# Fitting a nanobody to a HicB-like antitoxin

The surface this nanobody covers combines strands, loops and a helical face, with hydrophobic patches lying among acidic side chains. It belongs to a bacterial protein containing a HicB-like antitoxin domain.

Target sequence: MSTFAIIVERAEDGGYGAWSPDLPGCVALGDTPEETLQEMRQAIQGHLDVMRERGEPLPSPRTVIATTVDAA

Starting nanobody: EVQLVESGGRLVRTGGSLRLSCAASGFTFSDYELGWFRQAPGKEREVVAAISKSSSTTWHADFVKGRFTISRDNAKNTVYLQMNSLKPEDTAVYYCAAASPSRYLNVYNPDNYWGQGTQVTVSS

This is the structural model for those sequences.
């Protein structure tokens, strides 16, 4: 089982966008962080399904954790 | 019939600017998320920027932040990519894409609509 990191960002204009360091051809947009995360999960699964169907090597994701710390 | 037609790609010098356009027809443009992707020879197609249905949310990949801006004009059924401070690394075929009722764009989603691409070449 492979795990792909998802980064959800606030957009300048409102809303949210999600991307993955290990899948540069995949993006999702949403109105809340939770919705955006869900859209990105679906996008990643679809992306990998097509790679498998075409016989392309699946990526070995190298990102294990992306997190935040409070700045003082 | 759904069509996305890119235009505006050409040869430009390093540091130059270029605006790409993508004219859409055959669907209710304002109901779709739009994106710009690019593919350099021998590399995977990668997402450059995306914009929500209402234009209220835009996203830009880190490698173009501060240099490229996606926008859309729903009255003209057109999505744009303003490209500033161009570098040779930006040389690629640029594709526009529309996300059929889903809220995500990726290179392999069979429900996305794609244009034919427009070549951008940045010379030193």
């Amino acid at each position: 089982m492979s795990t792909f990191a998802i980064i959800v960002e606030r957009a300048e204009d409102g809303g949210y966008g999600a991307w993955s360091p290990d899948l540069p051809g995949c993006v999702a947009l949403g109105d809340t962080p939770e919705e955006t995360l869900q859209e990105m999960r679906q996008a990643i699964q679809g992306h990998l399904d097509v790679m498998r169907e075409r016989g392309e090597p699946l990526p070995s994701p190298r990102t294990v954790i992306a997190t935040t710390v409070d700045a003082a | 019939e759904v069509q996305l037609v890119e235009s505006g790609g050409r040869l430009v010098r390093t540091g130059g600017s270029l605006r790409l356009s993508c004219a859409a027809s055959g669907f209710t443009f304002s109901d779709y998320e739009l994106g710009w992707f690019r593919q350099a020879p021998g590399k995977e197609r990668e997402v450059v920027a995306a914009i929500s249905k209402s234009s209220s949310t835009t996203w830009h990949a880190d490698f173009v932040k501060g240099r490229f801006t996606i926008s859309r004009d729903n009255a003209k059924n057109t999505v744009y990519l303003q490209m500033n401070s161009l570098k040779p690394e930006d040389t690629a075929v640029y594709y526009c894409a529309a996300a059929s009722p889903s809220r995500y764009l990726n290179v392999y989603n069979p429900d996305n609509y794609w244009g034919q691409g427009t070549q951008v070449t940045v010379s030193s």

Every structure here is predicted, and every binding outcome is computed from those structures rather than measured. Residues are numbered sequentially along each chain, not by an antibody scheme, and all replacements are in the binder.

## Step 1: V107A

Does V107A make the nanobody bind the target better?

Prediction: No, binding stays about the same.

In CDR3, V107 rests against target G25 and forms a backbone hydrogen bond with it. Alanine gives up the packing but keeps the bond, suggesting that valine's extra methyl groups contribute little. We keep the starting design.

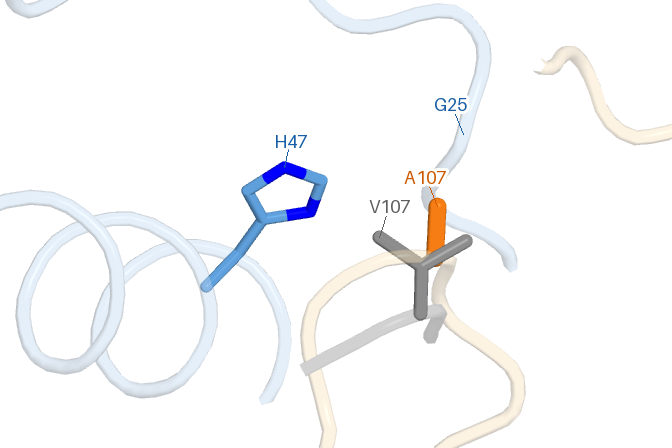
V107A near target G25 and H47, with the old side chain in gray, the new one in orange and target residues in blue. Here and below, any dashes link polar atoms that lie close in one sampled model; the text follows the consensus of the predictions, so the two can differ.

## Step 2: N106S and Y108L

With N106S and Y108L, would you expect a stronger or weaker binder?

Prediction: Much stronger.

Both sit in CDR3. N106 touches target C26 and H47 and bonds to the backbone of A43, whereas the smaller serine hydrogen-bonds to H47. Leucine keeps tyrosine's contacts with target H47, V50 and M51 but lets go of R54 and E56. Binder E33 also leaves target L29.

Compact side chains may fit this helical face better, though neither replacement can take the credit alone. Both are carried forward.

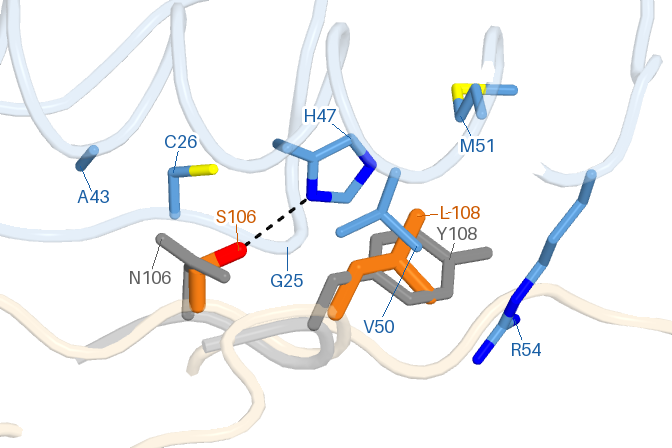
N106S and Y108L among target residues including A43, H47, V50 and M51.

## Step 3: T57R

Does T57R cost us anything in binding?

Prediction: Yes, a great deal of binding is lost.

In CDR2, T57 lies against target G15 and Y16. Arginine keeps G15, bonds to the backbone of target D13 and forms a salt bridge with D31. Elsewhere, however, binder R103 loses its backbone bond to target L29, and binder E46 and A50 leave target P24 and V27. Accommodating the long side chain may unsettle the wider interface, so T57 stays.

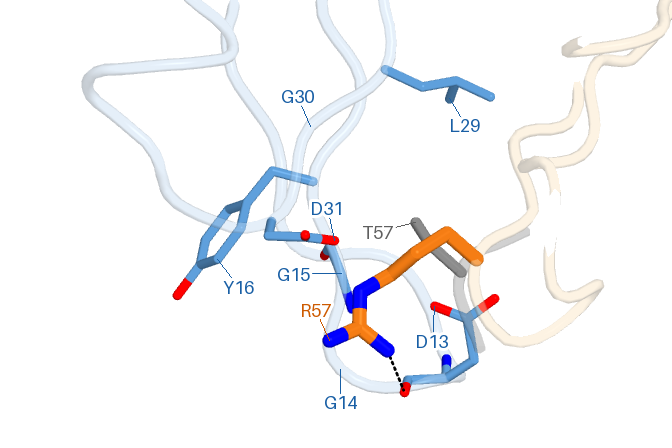
T57R with target residues including D13, G15, Y16 and D31.

## Step 4: R103K

Can we order R103K without worrying about losing binding?

Prediction: No, binding likely drops sharply.

In CDR3, R103 makes salt bridges with target D31 and E35, and its backbone bonds to L29 and E39. Lysine retains only a contact with E39, while binder E33 regains target L29. Positive charge alone apparently cannot hold the network together in this design. We keep arginine.

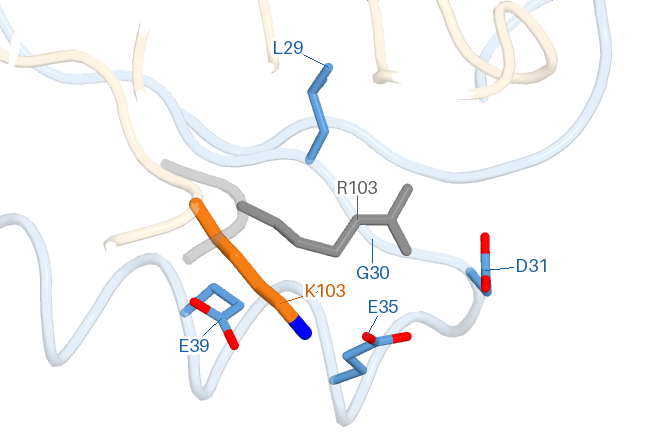
R103K beside target L29, G30, D31, E35 and E39.

## Step 5: E33I

Does E33I improve binding to the target?

Prediction: Yes, binding goes up.

In CDR1, E33 only grazes target L29, and isoleucine finds no lasting partner. Binder R103 also stops packing against L29, so the contacts do not explain the gain. Removing a negative charge near an acidic target may help. E33I joins N106S and Y108L in the best design so far.

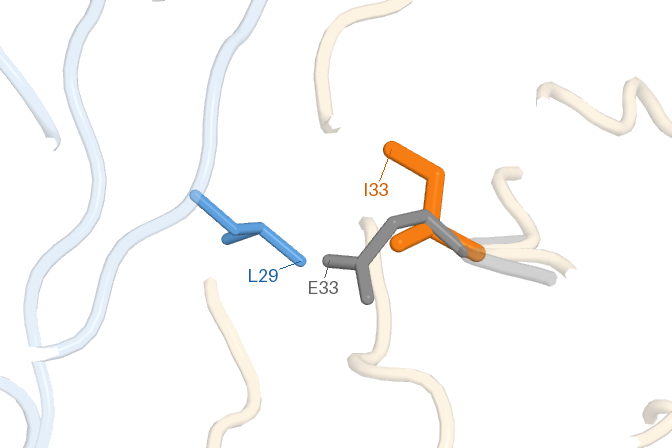
E33I near target L29.

## Step 6: T57R

If we make T57R with I33 now present, is the result stronger or weaker?

Prediction: Much weaker.

Threonine's hydrogen bond to the backbone of target G14 gives way to one with G30, plus a salt bridge to D31. Binder F37, E46 and A50 come away from target G25, P24 and V27, respectively. Again, a local salt bridge seems to come at the expense of packing elsewhere, and T57 stays.

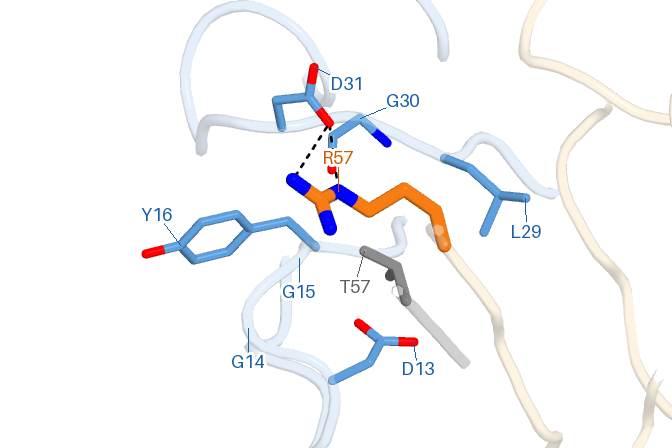
T57R with target residues including G14, G15, G30 and D31.

## Step 7: S102V and V107A

Do S102V and V107A together cost us any binding?

Prediction: No, the design gains binding.

CDR3 position 102 only brushes target E39, whether serine or valine. Alanine at 107 keeps both the backbone bond and the packing with target G25, and binder E44 now meets target P24.

These small changes leave the gain largely unexplained. V107A alone is neutral in step 1, which hints at S102V, but that comparison uses a different background. Both enter the best design so far.

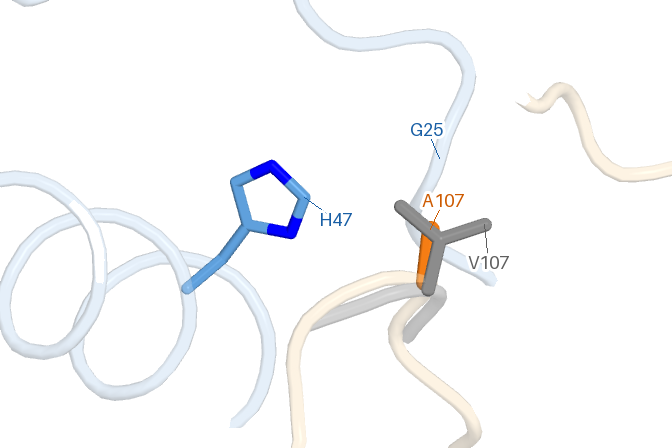
V107A near target G25 and H47.

## Step 8: W59R and L108Y

Can we adopt W59R and L108Y without fear of losing binding?

Prediction: Yes, binding should hold steady.

In CDR2, W59 covers target G17, W19 and V27 and hydrogen-bonds to E9. Arginine covers the same patch, plausibly using its long chain and flat tip, and forms a salt bridge with E9. Tyrosine at 108 again reaches target R54 and E56. Among other shifts, binder T58 loses its bonds to target D13. Gains and losses may cancel, and neither replacement is kept.

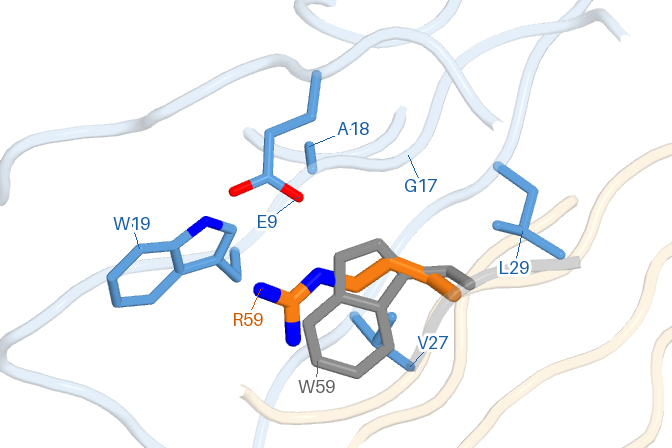
W59R with target residues including E9, G17, W19 and V27.

## Step 9: R103E and L105W

Do R103E and L105W make the nanobody bind better?

Prediction: No, it binds far worse.

Glutamate loses the salt bridges to target D31 and E35 and puts a negative charge beside E39. Tryptophan at CDR3 position 105 keeps leucine's backbone bond and packing with target V27, though binder F37 and A50 lose contacts. Charge repulsion is the natural suspect, but tryptophan's bulk may also contribute. We drop both.

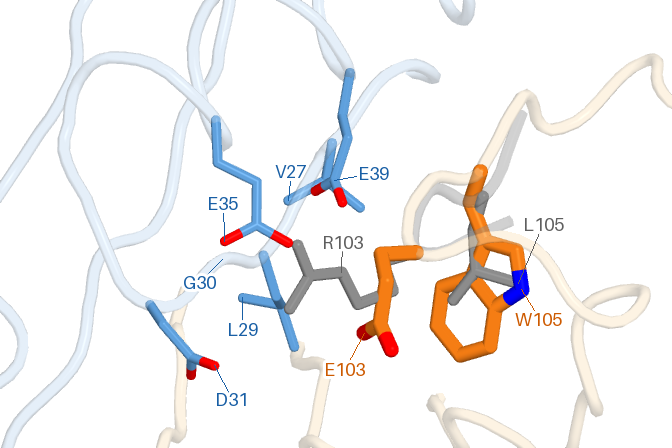
R103E and L105W with target residues including V27, D31, E35 and E39.

## Step 10: Y104N and A107H

Would you call a design with Y104N and A107H stronger or weaker?

Prediction: Weaker.

In CDR3, Y104 lies across target A28, E39, Q42 and A43. Asparagine adds hydrogen bonds to E39 but no longer reaches Q42. Histidine at 107 keeps target G25 and adds H47, while binder T58 loses a bond to target D13. Lost aromatic surface or crowding at 107 could be responsible. Neither replacement is kept.

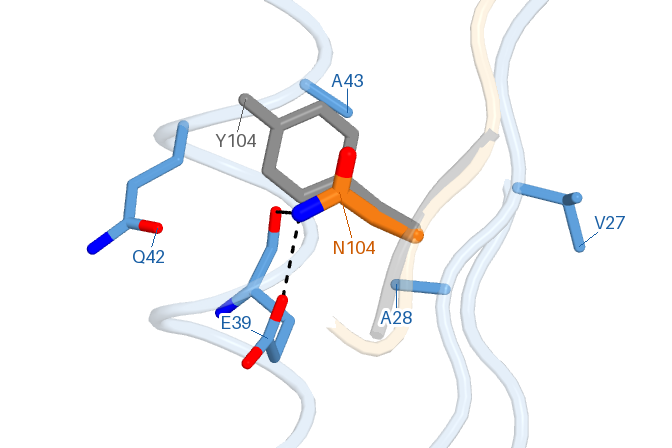
Y104N beside target V27, A28, E39, Q42 and A43.

## Step 11: S56N

Is there a binding cost to S56N?

Prediction: No cost; binding holds.

In CDR2, S56 skims target D13 and G14, and asparagine skims only D13. Binder T58 loses its backbone bond to D13. Position 56 appears too peripheral to matter much, and serine stays.

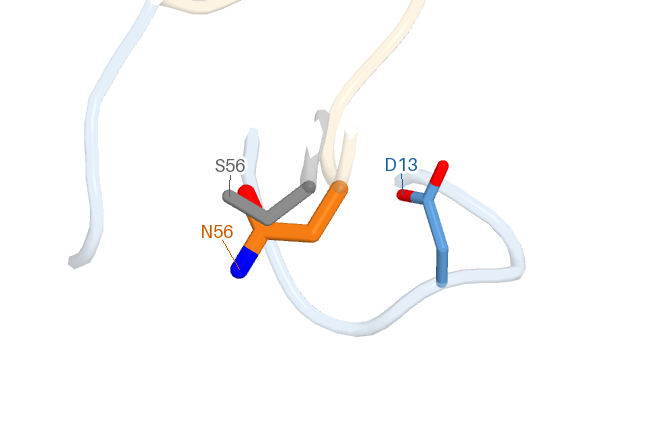
S56N near target D13.

## Step 12: R103K

Can we order R103K on the present design without sacrificing binding?

Prediction: Yes, binding should stay about level.

This time lysine preserves the salt bridges to target D31 and E35 and the backbone bonds to L29 and E39. Since step 4, the binder has acquired E33I, S102V and V107A, which may help seat the loop, although the contacts do not show how. Lysine offers no predicted advantage, so R103 stays.

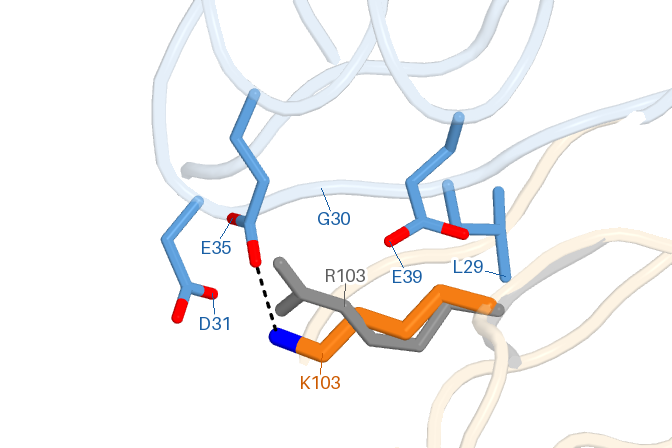
R103K with target L29, G30, D31, E35 and E39.

## Step 13: R103K and A107K

Does pairing R103K with A107K improve binding?

Prediction: No, the design binds worse.

K103 again keeps the salt bridges. K107 retains the backbone bond to target G25 but loses alanine's packing there, and binder E44 leaves target P24. Since R103K alone is neutral on this design, suspicion falls on A107K, whose long, charged side chain finds no partner. We drop the pair.

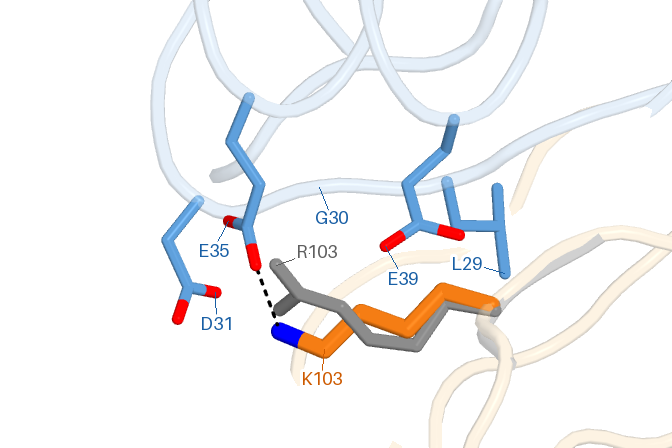
R103K alongside target L29, G30, D31, E35 and E39.

## Step 14: S56I

If we make S56I, do we get a stronger or weaker binder?

Prediction: Neither; it is comparable to before.

Isoleucine settles against target G14, which serine hardly reaches. Meanwhile, binder T58 loses its bonds to target D13, and binder E44 leaves target P24. This edge position seems to accept polar and hydrophobic side chains alike. We keep serine.

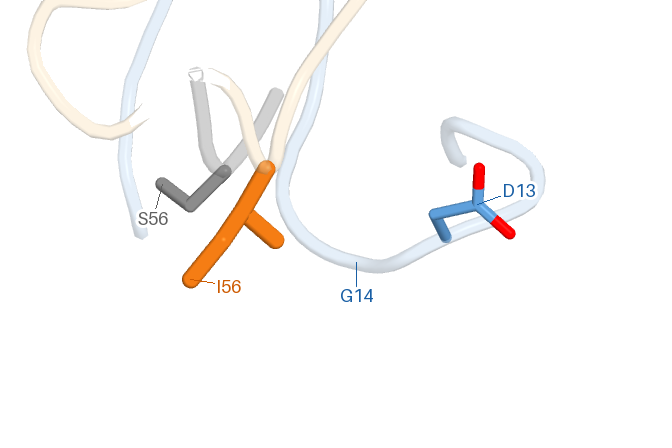
S56I near target D13 and G14.

## Step 15: R103K and L108A

Do we give up any binding with R103K and L108A?

Prediction: No, binding holds.

Lysine maintains arginine's main interactions. Alanine at 108 still touches target H47 and V50 but falls short of M51, and binder T57 picks up target Y16. Reaching M51 thus appears dispensable here. The best design so far is unchanged.

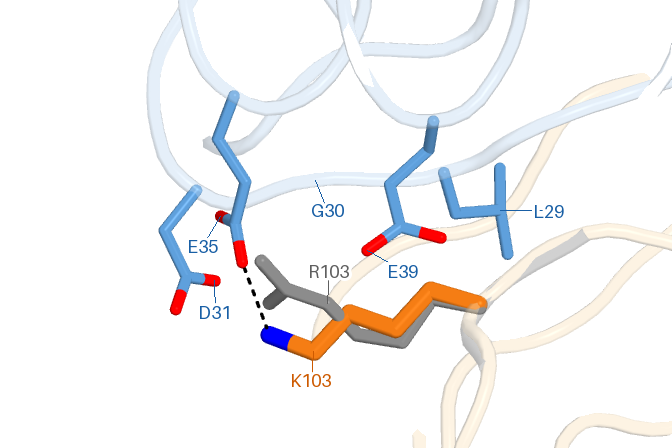
R103K near target L29, G30, D31, E35 and E39.

## Step 16: Y104K and A107G

Can we order Y104K and A107G and expect to keep our binding?

Prediction: No, binding likely falls steeply.

Lysine reaches the same target residues as tyrosine, adding a salt bridge to E39 and a hydrogen bond to Q42. Glycine keeps the backbone bond to target G25 but loses the packing. Binder F37 and E44 leave target G25 and P24, and binder R103 loses its backbone bond to target E39. Removing the ring, adding glycine's flexibility, or both may loosen CDR3. Neither is kept.

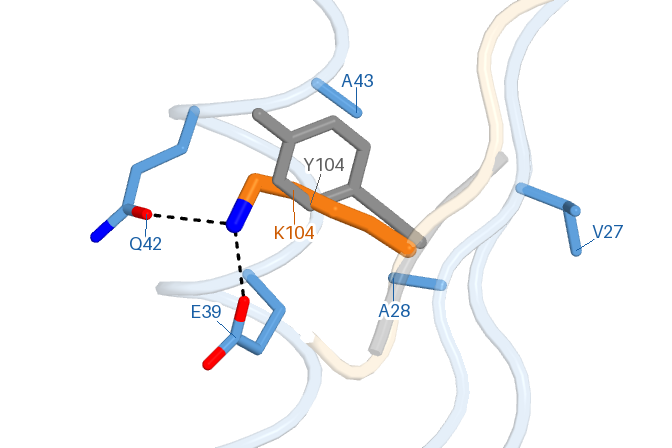
Y104K beside target V27, A28, E39, Q42 and A43.

## What this target wants from a binder

The best design overall comes from step 7. It carries E33I, S102V, N106S, V107A and Y108L, and is predicted to bind far better than the start.

Final sequence: EVQLVESGGRLVRTGGSLRLSCAASGFTFSDYILGWFRQAPGKEREVVAAISKSSSTTWHADFVKGRFTISRDNAKNTVYLQMNSLKPEDTAVYYCAAASPVRYLSALNPDNYWGQGTQVTVSS

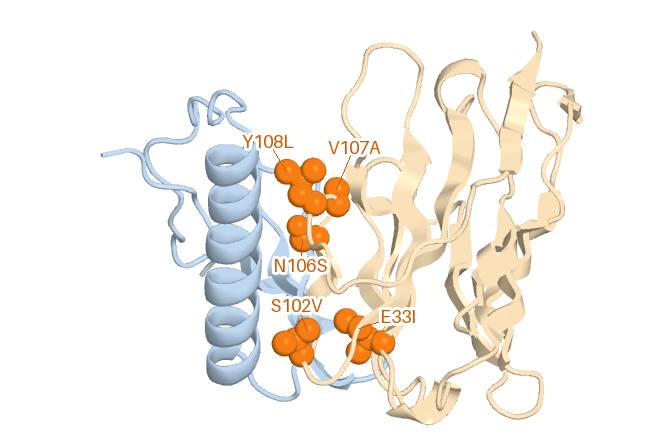
The final complex, with the target in pale blue, the binder in pale orange and side chains that differ from the start as orange spheres.

The modelled interface centres on CDR3, whose backbone at 103, 105 and 107 bonds to target L29, V27 and G25. In CDR2, T57 and T58 hold target D13 to G15, while W59 covers target G17, W19 and V27. Framework residues F37, E44, E46 and V47 gather around target P24 and G25.

The predictions favor a positive charge at binder position 103, facing target D31 and E35, with arginine more dependable than lysine. They favor keeping tyrosine at 104, leucine at 105 and a small hydrophobic residue at 107. Serine at 106 with leucine at 108 suits the surface around target H47, although 108 appears tolerant of size. Isoleucine is preferred to glutamate at 33, valine at 102 is favored in company with A107, and position 56 makes little difference.

Above all, the predictions argue against arginine at 57. With less certainty, because these replacements come in pairs, they also disfavor an acid at 103, tryptophan at 105, loss of the ring at 104, and lysine, histidine or glycine at 107. On this acidic surface, they favor preserving the existing packing and backbone bonds over adding another salt bridge.